The target was an AsnC/Lrp transcription regulator ligand-binding domain protein from Alphaproteobacteria, or possibly one domain of it: MICDYVALLDARAVDRRTTVFVEISLSGQADETLAAFEREVSRIPDVLECHLMAGTADYLLKVAAADTDDFARIHRKYLATLPGVAQLQSSFALRTVFKTTALPL

The starting design was an 83-residue minibinder: GIDVTVTPIEIDGETLLRVDFRNAKDIYLFALFEKDDGLRFFFVDKNNNEYFVDIPDKDGSGYFSQEEVKEAAKEAMEAVLAQ

In silico complex, binder last:
């Protein structure tokens, strides 16, 4: 049986928050710029993790949000004002379940 | 045109769908959330303008397949870029 991944629109899970991954590139690499960025990120309650990257982005943030309005609030209040940010790019993650290819009953 | 990729990924033991856009030069941030009757997309452009686009669940099944998510994401981005 082929398993397909689907987005579940009416989630039954206890935890309604999901994860948005935000990749961040800074405009400068001065120690003071990095320190200021990390200090401000550490104050954001919705940011669960902040990782220094070795790839194309400088940092990866794991952000918990309940819905689009919640993420828009997080962006306006916190992400848009982070010091030294040259670029943000998100990778979004939908909560999924498996669905078989069998006909539904 | 806009090119969308939807890829299953594993995070903390949970399978999620990752949605990525290509050729969307004026949009730098997006998020996507499930709703009771569809998907809601949130976009921010390079001038910090915010856009919300709702894509309904056309068949009322309560599910979007990976291909349906891909089509919904493309439709939502095209609506934003047409503004």

The site combined target strands carrying Val20, Phe21 and Leu88 to Phe92, a helical face running from Thr68 to Arg76, and the loop around Leu94 and Arg95. Every structure here was computed, and every binding outcome was inferred from those structures, never measured. Each trial made substitutions in the best binder so far, called the parent.

Trial 1 was p.Glu14Tyr + p.Glu34Met. Binder Glu14 had formed a salt bridge with target Arg95, while Glu34 lay against target Leu94 and hydrogen-bonded to the Arg95 backbone. The pair rendered the binder less potent in the prediction, and the parent stayed. The variant could not be placed reliably, but losing both carboxylates near an arginine was a plausible cost.

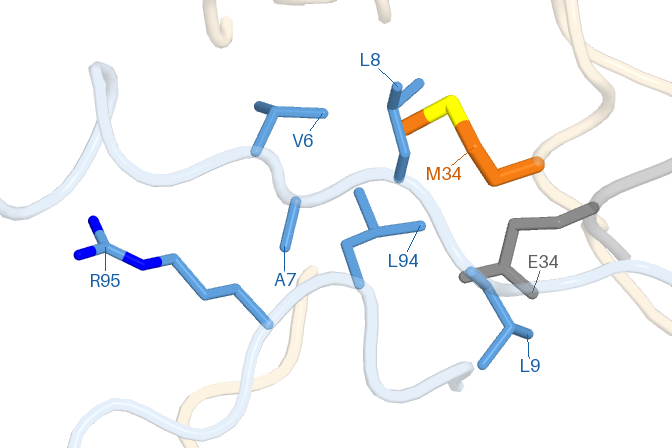
The p.Glu34Met site near target Leu94 and Arg95, with the old side chain gray, the new one orange and target residues blue. These views use one predicted model apiece and draw its polar contacts as dashes; the text goes by what most predictions agree on, which may be fewer bonds.

Trial 2 was p.Phe42Gln + p.Asn48Ser + p.Val69Tyr. Binder Phe42 had covered target Thr68, Phe71 and Ala72, Asn48 had grazed target His75, and Val69 had met target Leu94. Seemingly, the variant's predicted affinity was lower than the parent's, and it was dropped. Its pose was uncertain, though polar glutamine would be a poor replacement for a ring on that largely nonpolar patch.

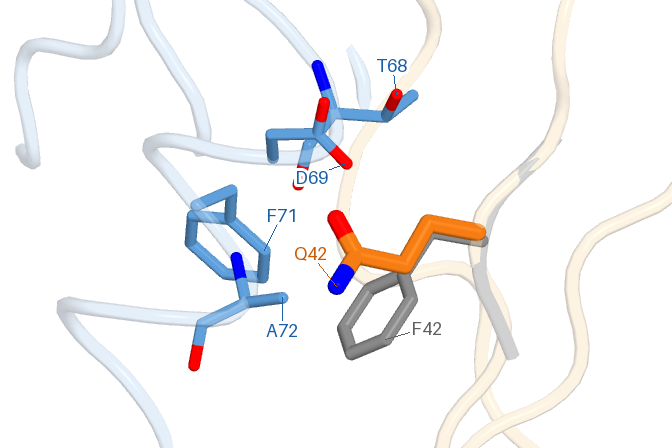
p.Phe42Gln, laid onto the parent's pose, by target Thr68, Phe71 and Ala72.

Trial 3 was p.Tyr28Glu + p.Glu50Asp. Binder Tyr28 had hydrogen-bonded to target His75 and rested on Leu88, and binder Glu50 had paired with target Arg76. Weaker binding was computed, so neither change was kept. No dependable pose emerged. The shorter aspartate may have struggled to reach Arg76, or a charge beside Leu88 may have been unwelcome.

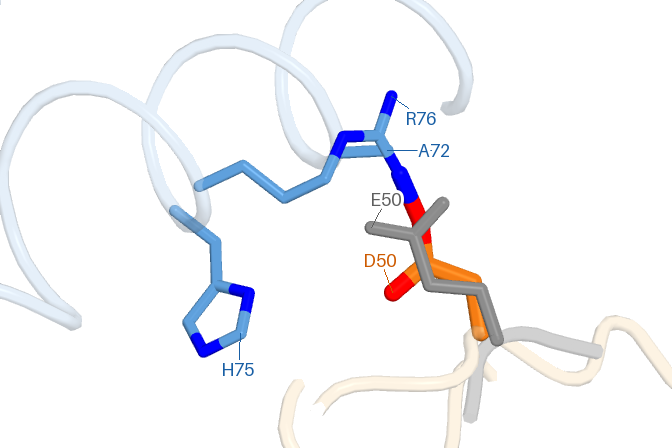
p.Glu50Asp near target Ala72, His75 and Arg76.

Trial 4 was p.Tyr28Gln + p.Lys35Arg + p.Phe52Leu. Besides Tyr28, this replaced binder Lys35, which had no stable contact, and Phe52, which lay over target Thr68 and Ala72. The model suggested that affinity stayed about where it was, and the parent was retained. The pose was unresolved, but the result hinted that neither ring was indispensable at this stage.

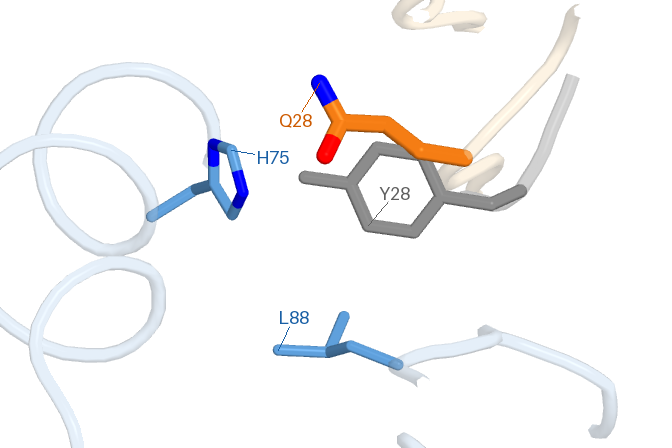
p.Tyr28Gln beside target His75 and Leu88.

Trial 5 was p.Leu16Tyr + p.Ala31Val. Binder Leu16 had touched target Ala93, and Ala31 had faced target Phe71 and Phe92. Together they made the binder more potent by prediction, giving a new parent. Tyr16 reached target Phe21 as well as Ala93, and Val31 met target Val20 and Phe71, although binder Phe30 lost touch with Phe92. The larger side chains probably buried more nonpolar surface, but their shares could not be separated.

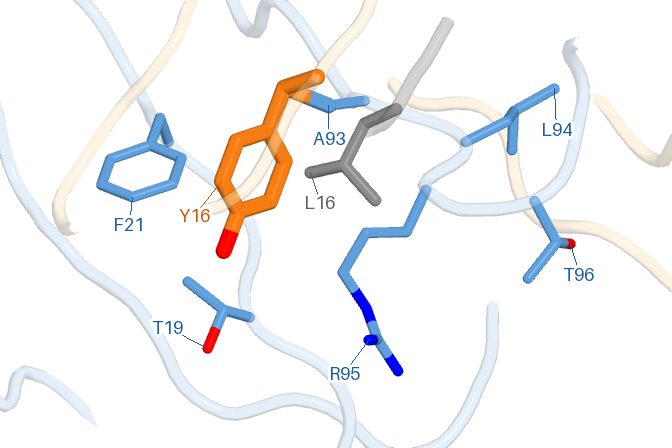
p.Leu16Tyr among target Thr19, Phe21 and Ala93.

Trial 6 was p.Phe33Ser + p.Phe64Tyr. Binder Phe33 had sat in a pocket formed by target Thr18, Val20, Ala65 to Thr68 and Phe71, whereas Phe64 had no lasting contact. Modelled affinity appeared lower than the parent's, and the variant was discarded. Its placement was unreliable, but a small, polar serine would presumably leave that pocket mostly empty.

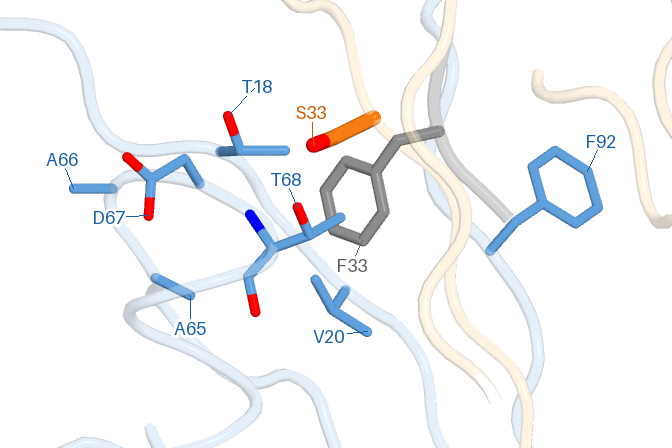
p.Phe33Ser with target Thr18, Val20 and Ala65 to Thr68.

Trial 7 was p.Tyr28Leu + p.Leu32Ala + p.Arg40Gln. Binder Tyr28 had engaged target His75 and Leu88, Leu32 had contacted target Phe92 and Leu94, and Arg40 had leaned on target Thr68. Tighter binding was computed, and this became the parent. Leu28 only brushed target Leu88 and Gln89, Ala32 kept Leu94, and Gln40 skimmed Asp67 and Thr68. Binder Glu34 left Leu94, while Lys35 gained contact with target Asp67 and a hydrogen bond to the Ala66 backbone. Trimming bulky side chains may have let the binder settle more comfortably.

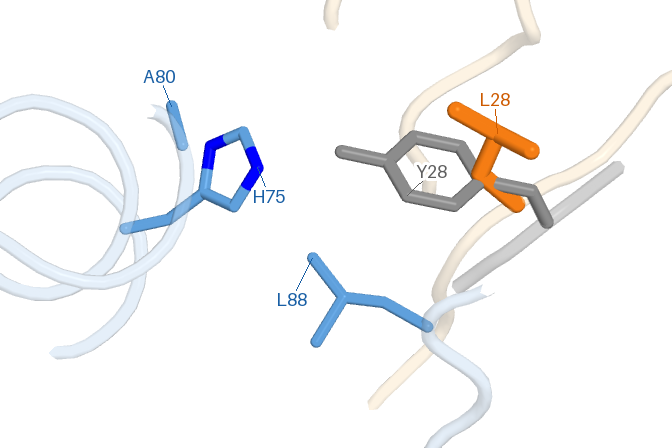
p.Tyr28Leu near target His75, Ala80 and Leu88.

Trial 8 was p.Leu29Asp + p.Phe33Ser. Binder Leu29 had rested against target Phe71 and His75, and Phe33 still filled its pocket. The model put affinity far lower than before, and the parent stood. With no trustworthy pose, the cause was unclear, although p.Phe33Ser had now featured in two losses.

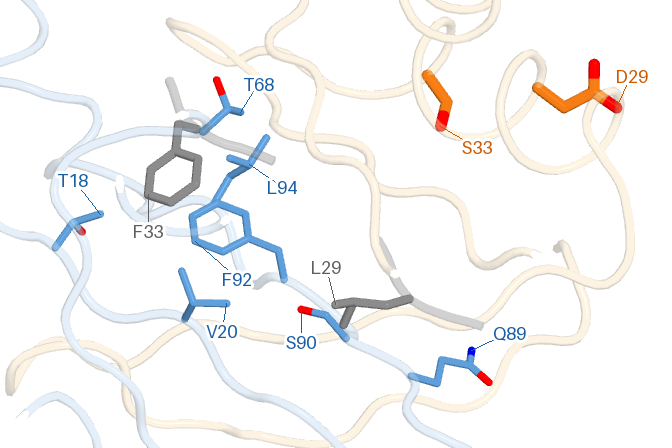
p.Phe33Ser and p.Leu29Asp, laid onto the parent's pose, near target Val20, Thr68, Gln89 and Ser90.

Trial 9 was p.Ile11Val + p.Leu29Asp + p.Phe30Val. Binder Ile11 had touched target Phe21, and Leu29 target Phe71 and His75. Binder Phe30 had lain along target Ser90 and Ser91, with a backbone hydrogen bond to Ser90. The set rendered the binder more potent in the model and was carried forward.

The pose shifted. Asp29 ran along target Leu88 to Ser90 and hydrogen-bonded to both the side chain and backbone of Ser90, while Val11 kept Phe21 and Val30 made only light contacts. Binder Lys35 lost its contacts, but Tyr16 gained target Thr19, Arg18 gained target Gln89, and Leu17 formed a backbone-to-backbone hydrogen bond with target Phe92. Better pairing along the target strand probably helped. Aspartate was evidently acceptable here, which pointed further suspicion at p.Phe33Ser in trial 8.

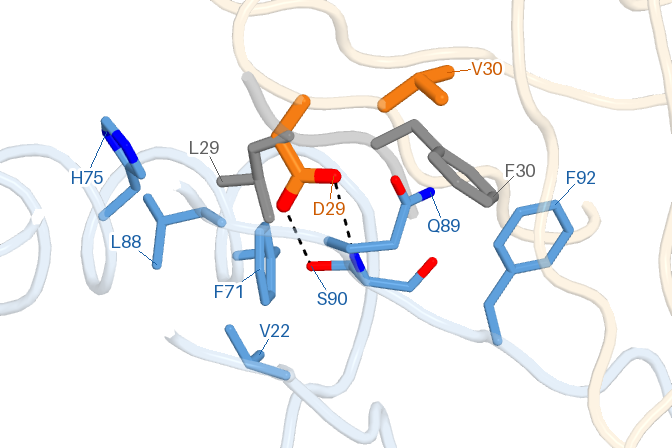
p.Leu29Asp and p.Phe30Val beside target Leu88, Gln89, Ser90 and Phe92.

Trial 10 was p.Leu17Met + p.Arg18Ala + p.Gln40Leu. Binder Leu17 had made that backbone bond, Arg18 had touched target Gln89 and formed a salt bridge with Glu23, and Gln40 had hydrogen-bonded to target Thr68. Predicted affinity seemed far below the parent's, and the variant was set aside. It had no settled pose. Methionine could still make a backbone bond, so the polar side chains removed at 18 and 40 were likelier explanations.

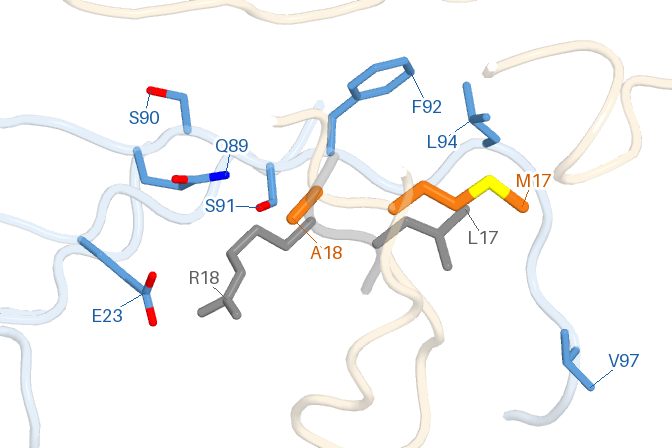
p.Leu17Met and p.Arg18Ala near target Glu23, Gln89 and Phe92.

Trial 11 was p.Tyr16Glu + p.Ala32Tyr. Binder Tyr16 had spread across target Thr19, Phe21 and Ser91 to Ala93, and Ala32 had sat against target Phe92. Much weaker binding was computed, leaving the parent in place. The complex was too uncertain to read, but glutamate would put a charge on a largely nonpolar surface, and tyrosine might crowd position 32.

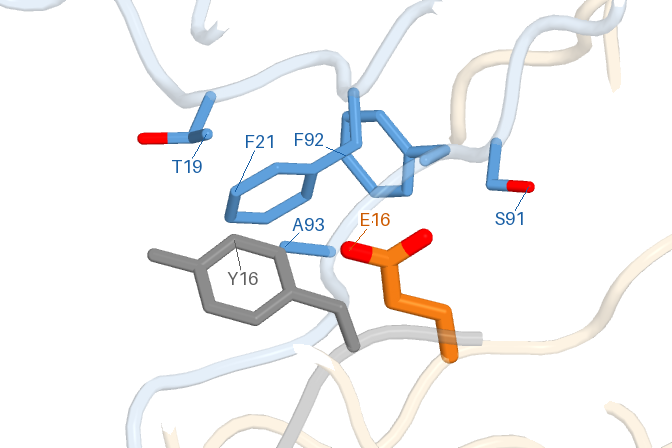
p.Tyr16Glu over target Thr19, Phe21 and Ser91 to Ala93.

Trial 12 was p.Phe33Asn + p.Phe52His. Binder Phe33 had occupied the pocket by target Val20 and Phe71, and Phe52 had covered target Thr68 and Ala72. The model suggested far lower affinity, and both were rejected. No pose could be trusted, but both replacements were more polar, and asparagine probably filled the pocket little better than serine.

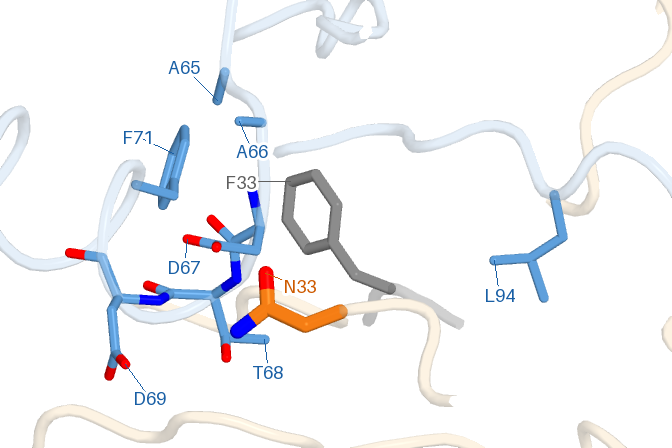
p.Phe33Asn, laid onto the parent's pose, by target Ala65 to Thr68 and Phe71.

Trial 13 was p.Glu34Asp + p.Phe64Tyr + p.Ser65Glu. Binder Glu34 had touched target Leu94 and formed a salt bridge with Arg95, while the two loop residues had no consistent contacts. The changes left the binder far less potent by prediction and were not kept. Asp34 held only a hydrogen bond to the target Arg95 backbone, Tyr64 brushed target Thr96 to Phe98, and Glu65 met target Lys99. Binder Phe33 and Phe42 gained contacts, but Asp20 lost a hydrogen bond to target Gln89. The shorter acid's reduced reach may have outweighed the gains.

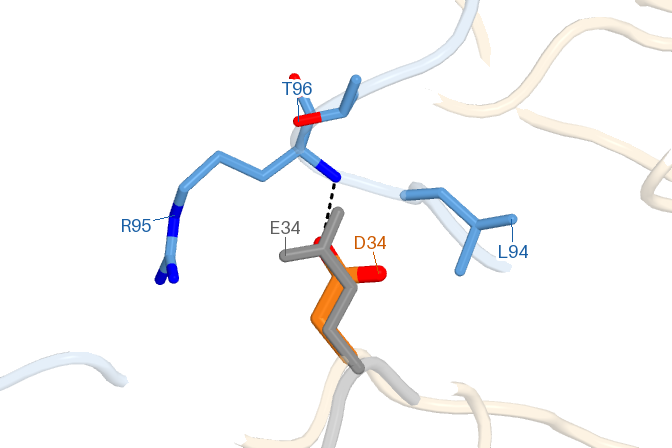
p.Glu34Asp beside target Leu94, Arg95 and Thr96.

Trial 14 was p.Val19Leu + p.Glu67Ala. Binder Val19 had contacted target Phe92 and made a backbone hydrogen bond to Gln89, while Glu67, in the binder's helix, had no regular partner. Computed affinity appeared higher than the parent's, and the variant replaced it. Leu19 still met Phe92, without the Gln89 bond, and Ala67 remained out of steady contact. The contacts did not explain the gain, although leucine may fit the ring more snugly and alanine favors helices.

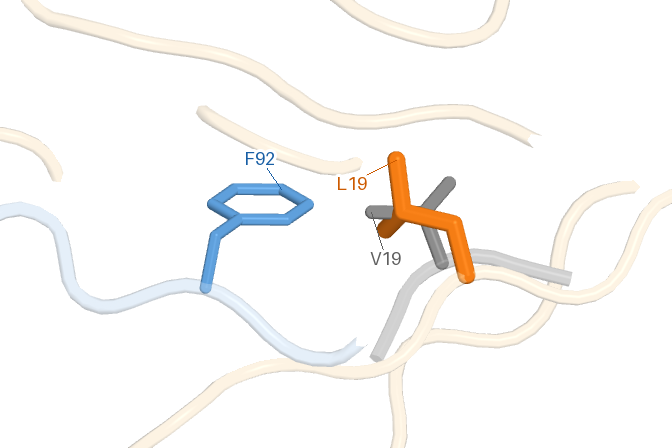
p.Val19Leu against target Phe92.

Trial 15 was p.Phe33Ser + p.Gln66Leu + p.Val69Met. Binder Phe33 had remained in its pocket, Gln66 had no stable contact, and Val69 had just reached target Leu94. Far weaker binding was computed, and the parent was unchanged. The pose was indeterminate, but an emptied pocket was again the simplest reading.

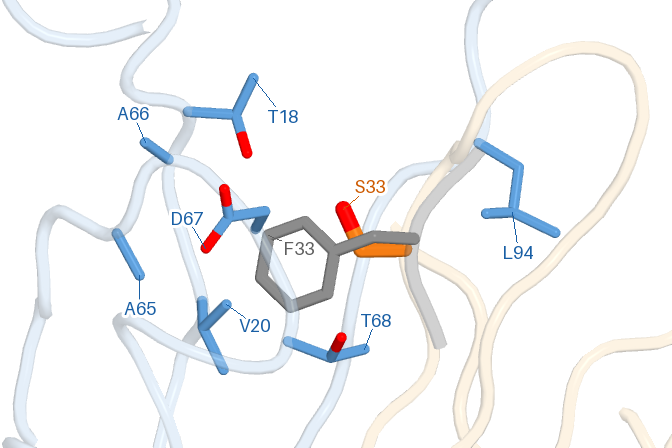
p.Phe33Ser, laid onto the parent's pose, near target Val20 and Ala65 to Thr68.

Trial 16 was p.Val11Ile + p.Ala32Tyr. Binder Val11 had touched target Phe21, and Ala32 target Phe92. The model placed affinity far below the parent's, so the pair was abandoned. Ile11 kept Phe21, and Tyr32 reached target Leu94 as well as Phe92. However, binder Tyr16 lost target Ser91, and Leu17 lost both its side-chain contact and its backbone bond with Phe92. The bulky ring probably wedged the strands apart, which would also fit trial 11.

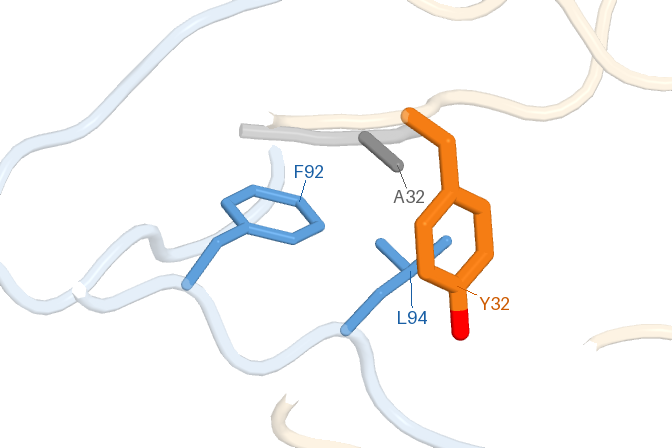
p.Ala32Tyr by target Phe92 and Leu94.

Trial 17 was p.Phe33Ser + p.Val69Met. As before, binder Phe33 had filled the pocket and Val69 had grazed target Leu94. The pair rendered the binder far less potent in the prediction, and the parent remained. Ser33 hydrogen-bonded to target Thr68 but kept none of the ring's other contacts, Met69 found no steady partner, and binder Gln40 stopped resting against Thr68. The new bond apparently could not repay the loss of so much buried surface.

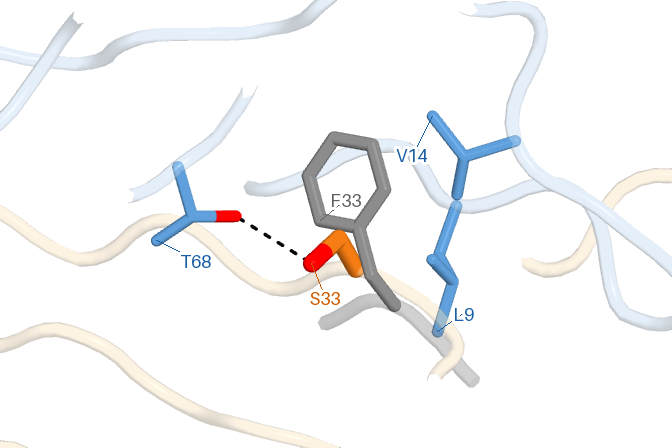
p.Phe33Ser, with the old binder laid onto the new pose, near target Leu9, Val14 and Thr68.

The best design was the trial 14 variant, which accumulated the substitutions of trials 5, 7, 9 and 14. It was predicted to bind far better than the starting design, with a confidently modelled interface: GIDVTVTPIEVDGETYLRLDFRNAKDILDVVAFEKDDGLQFFFVDKNNNEYFVDIPDKDGSGYFSQAEVKEAAKEAMEAVLAQ

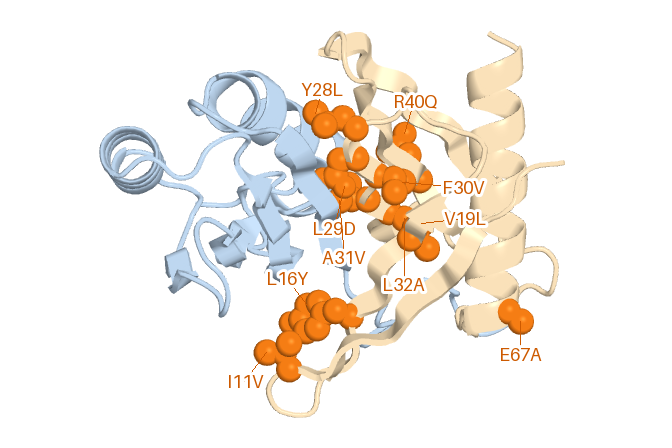
The whole final complex, with the target pale blue, the binder pale orange and side chains that differ from the start as orange spheres.

Because substitutions always came in groups, the lessons for single positions were inferences. Most consistently, the predictions favored a large hydrophobic ring at binder position 33, in the pocket lined by target Val20, Ala65 to Thr68 and Phe71. Every variant with serine or asparagine there fared worse. They also favored close pairing with the target strand from Leu88 to Phe92, through the backbone of binder Leu17 and the hydrogen bonds of Asp29. Around this sat binder Tyr16 over target Phe21 and Ala93, Leu19 and Val31 against target Phe92, and Phe42 and Phe52 on the target helix.

At the rim, the predictions favored polar side chains with enough reach: binder Arg18 by target Gln89, Glu34 by Arg95 and Thr96, Gln40 by Thr68, and Glu50 by Arg76. They argued against shortening those glutamates, putting a charge at 16 or a polar residue at 42, and adding bulk at 32, where a small alanine seemed to let the strands meet.